The target is a DUF4625 domain-containing protein from a Bacteroidales bacterium, and the sequence shown may be just one domain of it.

Target sequence: MRKILVITLLLHAVFCFSCKKTEFSPEGPTDVRIRNISGTELVNVSVKIKEEEISFGNIGINETTGYQRFETAFPKAYISAEVNDESLNTGPVDFTYMNYLGQNKITYDVSVENKMIVIKNVTFDSPL

The binder is a helical minibinder of 64 residues, starting as: RILELLRETERLANPDQRGRFKIRLNYQIEQILEEKREHGLSREEMEERMIQFLEKQLREAEAQ

Predicted structure:
Amino acid sequence: MRKILVITLLLHAVFCFSCKKTEFSPEGPTDVRIRNISGTELVNVSVKIKEEEISFGNIGINETTGYQRFETAFPKAYISAEVNDESLNTGPVDFTYMNYLGQNKITYDVSVENKMIVIKNVTFDSPL
Amino acid sequence: RILELLRETERLANPDQRGRFKIRLNYQIEQILEEKREHGLSREEMEERMIQFLEKQLREAEAQ
């Protein structure tokens, strides 16, 4: 019981910070880069988040790209690329109930599994 | 232990830092819950993951 009360009080403290009127925009922008952990080259990589699509070009084995700025980003994204001359993608992405990543710099760790592109992890790259 | 770390995060005065922290915290919680569903995590394992996350955030904030 006391541990539950402590968690509840801590959540209230976080909400109190959020109740202040600020110029802060929680949705973004988000700087996004890709780390290729698939073990193969990814050719003509494109990332689409809602209506915004940005090209990341070719990404070599274990290469990490530079950052591209999105107005908003989420733990998932629609990613397409060519792998061994075959076009692969993540499949459709539903953002309806996803939490945005906010004003952060992030890395998507991208791999290939079962002929699909997958995001294996999201890393927050910079200090707060 | 977690209470001490959360109290230290309250000293983040910059609104941008507070916003970034809330988002990272929410993501961390979702990842812990997903792993609990997939593999089963004990309460102790979940607490350790949260402590490691909080210590990392504070350490990196102090290094600025």
């Amino acid at each position: 019981m006391r541990k539950i009360l402590v968690i509840t009080l801590l959540l209230h403290a976080v909400f109190c910070f959020s109740c202040k009127k600020t110029e802060f925009s929680p949705e973004g922008p988000t700087d996004v880069r890709i780390r290729n952990i698939s073990g193969t080259e990814l050719v003509n990589v494109s990332v689409k988040i809602k209506e915004e699509e940005i090209s990341f070009g070719n990404i070599g084995i274990n290469e990490t790209t530079g950052y591209q700025r999105f107005e908003t980003a989420f733990p998932k994204a629609y990613i397409s690329a060519e792998v061994n001359d075959e076009s692969l993608n993540t499949g459709p992405v539903d953002f309806t109930y996803m939490n945005y990543l906010g004003q952060n710099k992030i890395t998507y760790d991208v791999s290939v599994e079962n002929k699909m592109i997958v995001i294996k992890n999201v890393t927050f790259d910079s200090p707060l | 232990r977690i209470l001490e770390l959360l109290r230290e995060t309250e000293r983040l005065a910059n609104p941008d830092q507070r916003g970034r922290f809330k988002i990272r915290l929410n993501y961390q919680i979702e990842q812990i819950l997903e792993e609990k569903r997939e593999h089963g995590l004990s309460r102790e394992e979940m607490e350790e993951r949260m402590i490691q996350f909080l210590e990392k955030q504070l350490r990196e904030a102090e290094a600025q």

The site is built from strands and loops. It includes the target's Pro75, the stretch from Asn99 to Asn104, and the end of the chain from Val122 to Leu128. The binder meets it mainly with helix 2, while helix 3 lies near the target's last residues.

All structures and gains or losses in binding described here are computed, and none is confirmed by measurement. Each candidate makes one or more changes to the best binder so far, the incumbent, and is compared with it.

With Arg20→Pro in place, predicted binding is about the same as for the starting design. This helix 2 arginine lies against the target's Gln103, Asn104 and Leu128 and hydrogen-bonds to the Leu128 backbone. Proline keeps only Gln103 and usually strains a helix, so the contacts do not explain the tie. The incumbent stays.

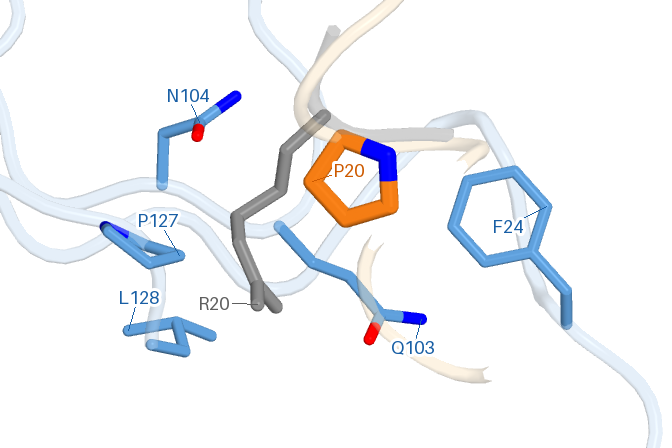
Arg20→Pro near the target's Gln103, Asn104 and Leu128, with the old side chain gray, the new one orange and target residues blue. Dashes in these pictures mark polar contacts in a single prediction; the description keeps to bonds found in a majority of the models.

For Ala61→Leu, the computed result is a gain over the incumbent. Alanine, on helix 3, has no steady target contact, whereas leucine reaches the target's Leu128. The binder's Ile23 also picks up the target's Phe124. Added nonpolar packing probably outweighs the loss of Arg20's hydrogen bond, and Leu61 is carried forward.

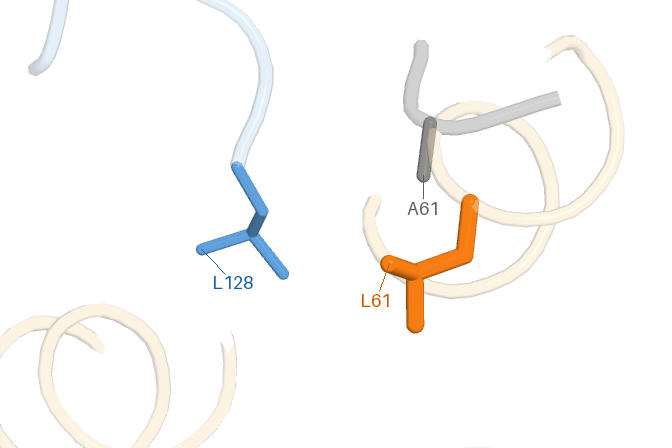
Ala61→Leu beside the target's Leu128.

Here Leu6→Asn/Arg24→Leu sharply lowers predicted binding, and no reliable pose emerges. Leu6, on helix 1, touches the target's Ala13, outside the main site. Arg24, on helix 2, rests on the target's Phe124 and Leu128 and hydrogen-bonds to Asn104 and the Ser126 backbone. A leucine side chain cannot make those bonds, though this pair cannot tell us which change is responsible.

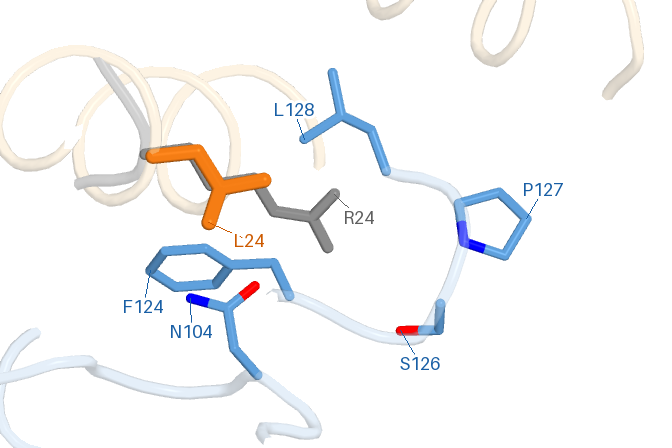
Arg24→Leu laid onto the earlier design's pose, with the target's Asn104, Phe124, Ser126 and Leu128.

With Glu60→Asp, modelled binding matches the incumbent's. Glutamate, on helix 3, leans on the target's Pro127, which the shorter aspartate only grazes. The binder shifts and Arg20 regains its bond to the target's Leu128 backbone, perhaps in compensation. Glu60 is retained.

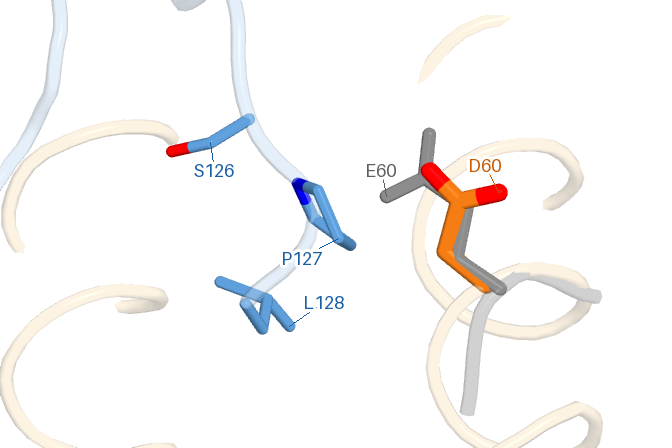
Glu60→Asp near the target's Ser126, Pro127 and Leu128.

The prediction for Leu61→Trp is a loss relative to the incumbent. Leucine fits against the target's Leu128, but with tryptophan the binder cannot be placed with confidence. The large, rigid ring may be too much for that space, and Leu61 stays.

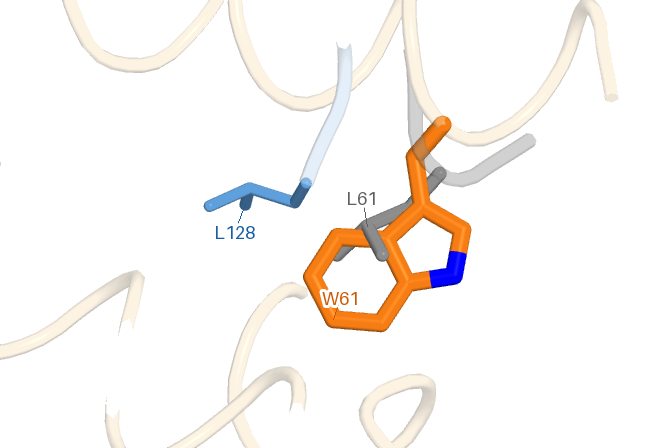
Leu61→Trp laid onto the earlier design's pose, beside the target's Leu128.

Leu3→Tyr keeps predicted binding steady. This helix 1 leucine touches the target's Leu9, while tyrosine finds no lasting partner. That contact, away from the main site, appears dispensable, and the change is not kept.

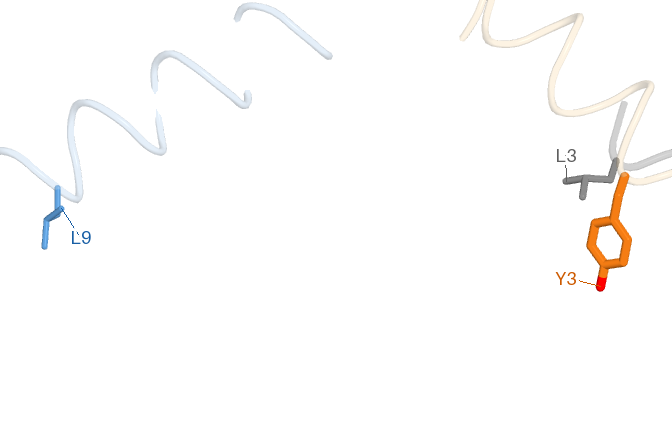
Leu3→Tyr with the target's Leu9.

With Lys22→Met in place, binding is expected to be about the same as for the incumbent. Lysine, on helix 2, just brushes the target's Val14. In a shifted pose, the nonpolar methionine settles against the target's His12 and Phe15. Extra packing on this early segment seems to add little, so Lys22 remains.

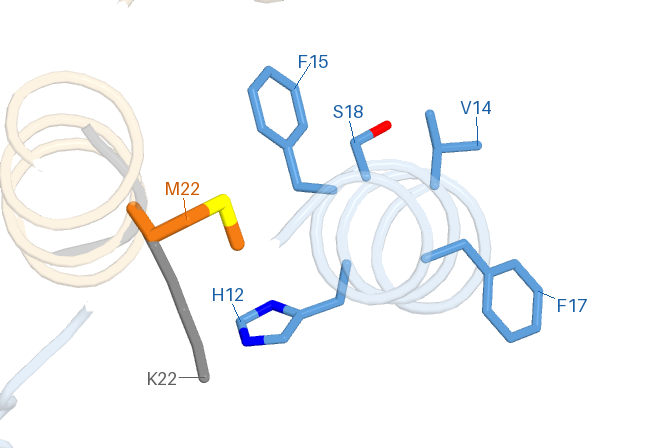
Lys22→Met near the target's His12, Val14 and Phe15.

For Glu10→Asn, the computed result is parity with the incumbent. Glutamate, on helix 1, contacts the target's Cys16. The shorter, neutral asparagine holds no steady contact, and the pose moves. Again the target's early segment appears to matter little, and the incumbent stands.

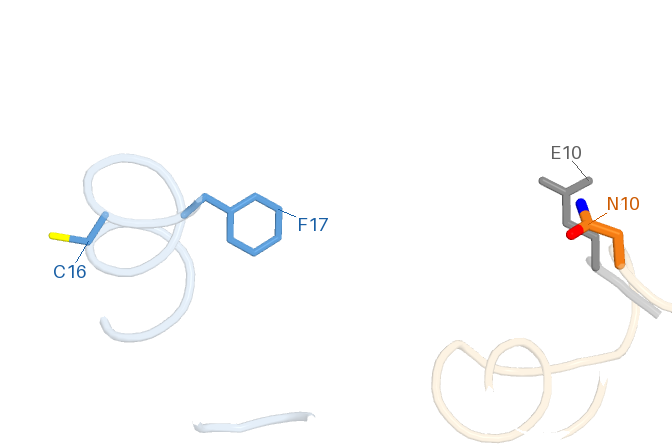
Glu10→Asn near the target's Cys16 and Phe17.

Here Arg24→Leu/Arg43→Lys greatly lowers predicted binding and leaves the pose uncertain. Arg43, on helix 3, hardly reaches the target's Arg2, and lysine preserves its charge. Leucine at 24 again removes the group that bonds to the target's Asn104 and Ser126. As the change shared by both Leu24 candidates, it is the likelier cause.

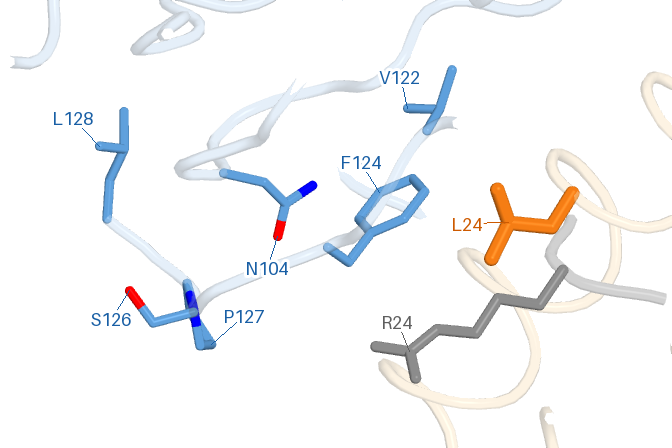
Arg24→Leu among the target's Asn104, Phe124, Ser126 and Leu128.

With Ile23→Thr, modelled binding is level with the incumbent's. Isoleucine, on helix 2, sits against the target's Phe24, Leu101 and Phe124. In a shifted pose, threonine contacts the target's Tyr100 and Leu101 and hydrogen-bonds to Asn104 and the Leu101 backbone. Polar bonds apparently make up for lost nonpolar packing without surpassing it, so Ile23 stays.

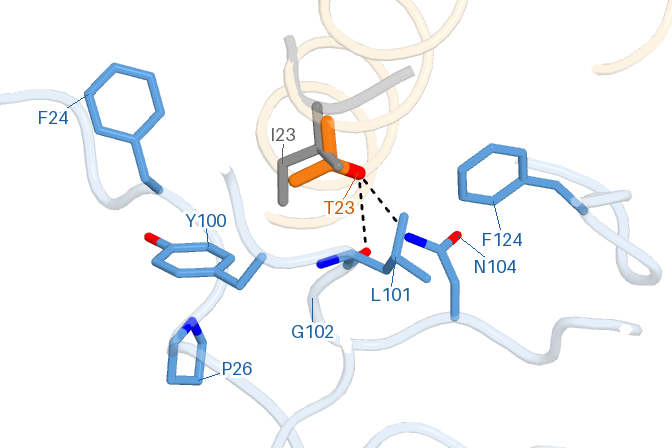
Ile23→Thr with the target's Phe24, Tyr100, Leu101, Asn104 and Phe124.

The prediction for Gln57→Glu/Leu61→Val is a loss relative to the incumbent, with no dependable pose. Both original helix 3 residues touch the target's Leu128. Glutamate brings a charge near that nonpolar side chain, while valine has less reach than leucine and suits a helix less well. Either could be responsible, and neither is kept.

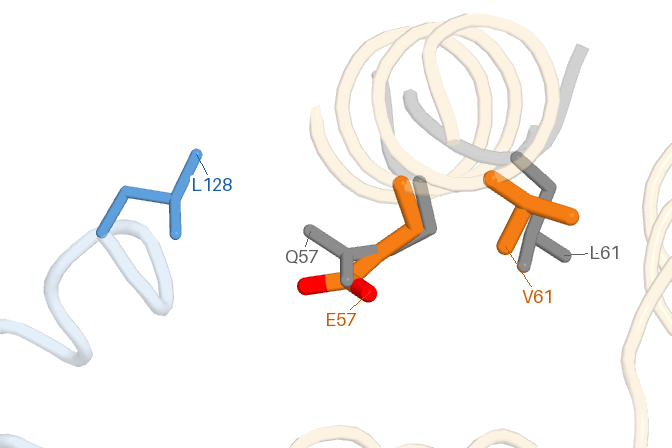
Gln57→Glu/Leu61→Val beside the target's Leu128.

Glu30→Ile raises predicted binding. Glutamate, on helix 2, hydrogen-bonds to the target's Asn99, which isoleucine scarcely touches, so local contacts do not explain the gain. The benefit may come from a shift in pose. Arg24 trades the target's Ser126 backbone for that of Asp125 and Pro127, and Arg20 bonds to the Leu128 backbone again, although Tyr27 loses its bond to the target's Val122. This candidate becomes the incumbent.

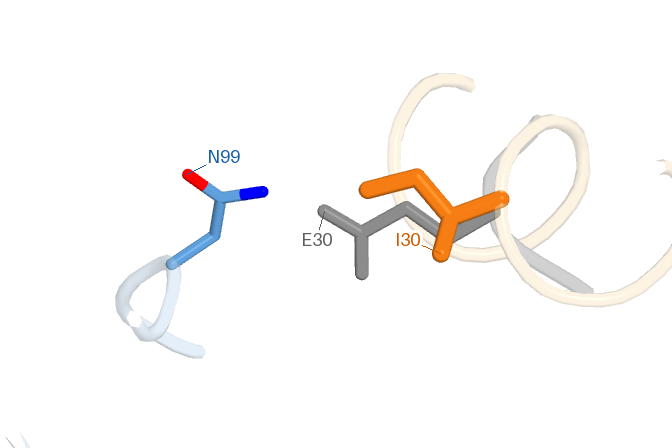
Glu30→Ile beside the target's Asn99.

With Glu60→Asp in this new background, predicted binding is weaker than for the incumbent. Glu60 now hydrogen-bonds to the target's Ser126, whereas aspartate loses that bond and only skims Pro127. Arg24 also returns to its earlier backbone partner. A change that was neutral before probably costs something now because there is more to lose. Glu60 stays.

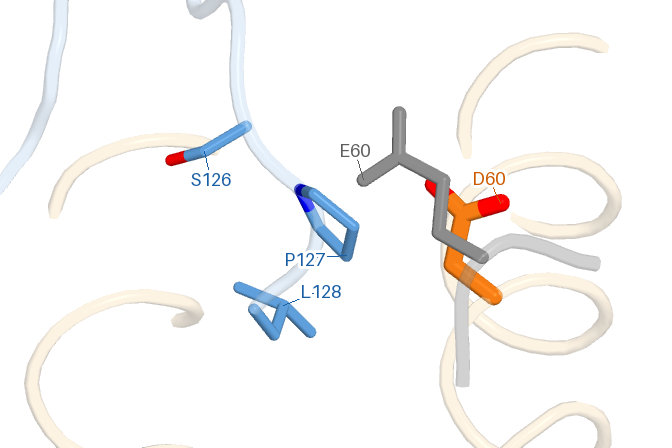
Glu60→Asp with the target's Ser126, Pro127 and Leu128.

For Arg24→Met, the computed result is a large loss, and the binder has no well-defined placement. This candidate isolates position 24. Methionine is long and flexible enough that it might still cover the target's Phe124 and Leu128, but it cannot donate hydrogen bonds to Asn104 or the Asp125 and Pro127 backbone. Together with the leucine candidates, this suggests that arginine's charged, hydrogen-bonding tip is needed.

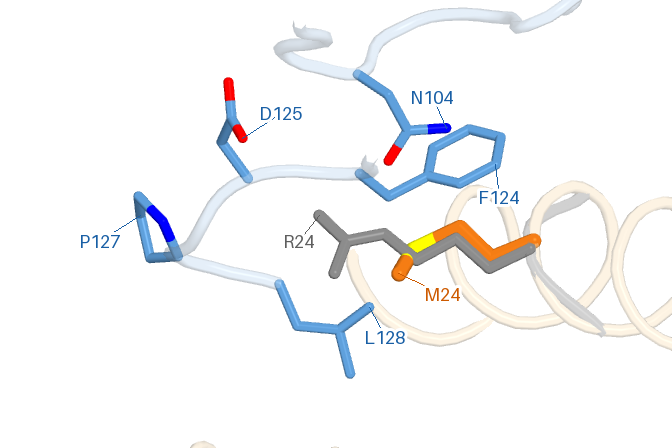
Arg24→Met laid onto the earlier design's pose, with the target's Asn104, Phe124, Asp125, Pro127 and Leu128.

Here Arg20→Ile/Tyr27→Leu steeply lowers modelled binding, and no convincing pose remains. Isoleucine cannot reproduce Arg20's bond to the target's Leu128 backbone. Leucine lacks the broad ring that Tyr27, on helix 2, lays against the target's Pro75, Val122 and Phe124. The earlier tolerance of proline at 20 points toward position 27, but the effects are not separated.

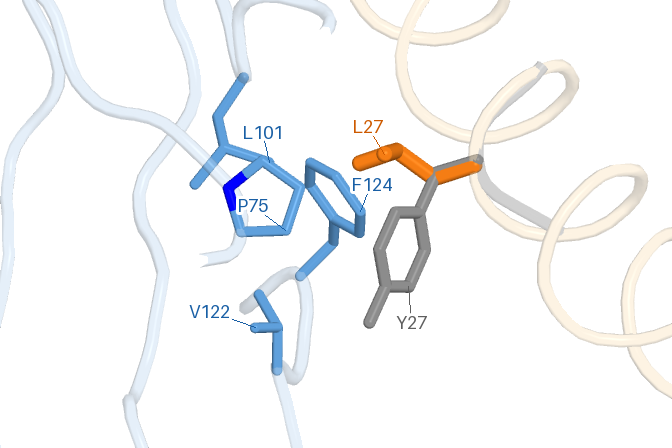
Tyr27→Leu laid onto the earlier design's pose, among the target's Pro75, Val122 and Phe124.

With Tyr27→Lys alone, predicted binding is far weaker than for the incumbent, and the pose is again unresolved. The target's Pro75, Val122 and Phe124 form a nonpolar patch well suited to a flat ring and poorly suited to a flexible, charged chain. Since the Leu27 candidate also fares badly, ring shape may matter as well as nonpolar character.

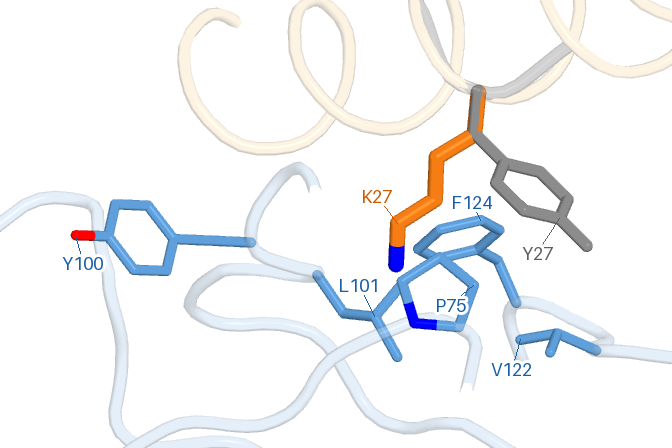
Tyr27→Lys laid onto the earlier design's pose, among the target's Pro75, Val122 and Phe124.

The prediction for Gln17→Ser/Arg20→Asn is a large loss, without a trustworthy pose. Both original helix 2 residues contact the target's Leu128, and both replacements are shorter, so they may leave it less enclosed. Because Arg20→Pro is tolerated in the starting design, we cannot simply blame the missing arginine. The incumbent holds.

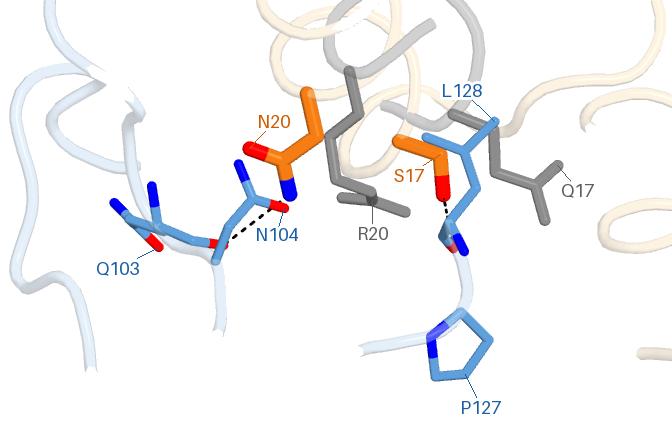
Gln17→Ser/Arg20→Asn near the target's Gln103, Asn104 and Leu128.

Here Lys56→Glu/Glu60→Asp greatly raises predicted binding. Lys56, on helix 3, lightly touches the target's Phe124 and Ser126, and glutamate there has no steady contact. In the shifted pose, however, Asp60 lies along the target's Ser126, Pro127 and Leu128, hydrogen-bonding to Ser126 and the Leu128 backbone. Asp60 alone is a predicted loss in this same incumbent, so its value depends on Glu56. Perhaps Lys56, a helical turn away, otherwise draws the aspartate from the target. Glu56 is not tested alone, and both changes are kept.

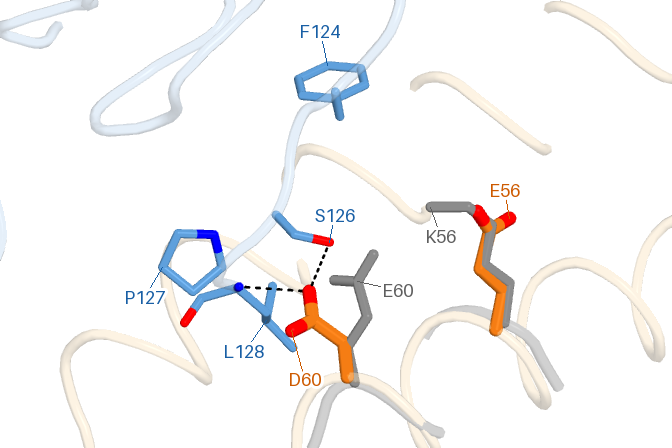
Lys56→Glu/Glu60→Asp near the target's Phe124, Ser126, Pro127 and Leu128.

This candidate is the best overall. It carries Glu30→Ile/Lys56→Glu/Glu60→Asp/Ala61→Leu, has a confidently modelled interface, and is predicted to bind far better than the starting design.

Final sequence: RILELLRETERLANPDQRGRFKIRLNYQIIQILEEKREHGLSREEMEERMIQFLEEQLRDLEAQ

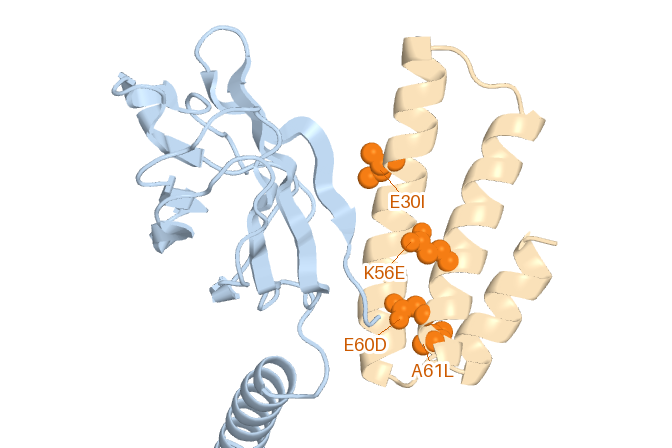
The whole final complex, with the target pale blue, the binder pale orange and the side chains that differ from the start as orange spheres.

For this target, the predictions favor a binder that grips the end of the chain. Helix 2 needs arginine at 24, to rest on the target's Phe124 and Leu128 while bonding to Asn104 and nearby backbone, and an aromatic ring at 27, here tyrosine, against the target's Pro75 and Phe124. The binder's Gln17, Arg20, Phe21 and Leu61 surround the target's Leu128, with leucine preferred to alanine or tryptophan at 61. Position 23 accepts isoleucine or threonine, isoleucine is favored over glutamate at 30, and aspartate at 60 is favored when paired with glutamate at 56.

The predictions argue against nonpolar replacements for Arg24, lysine at 27, excess bulk at 61 and shortening residues 17 and 20 together. Adjusting contacts with the target's early segment brings no expected gain.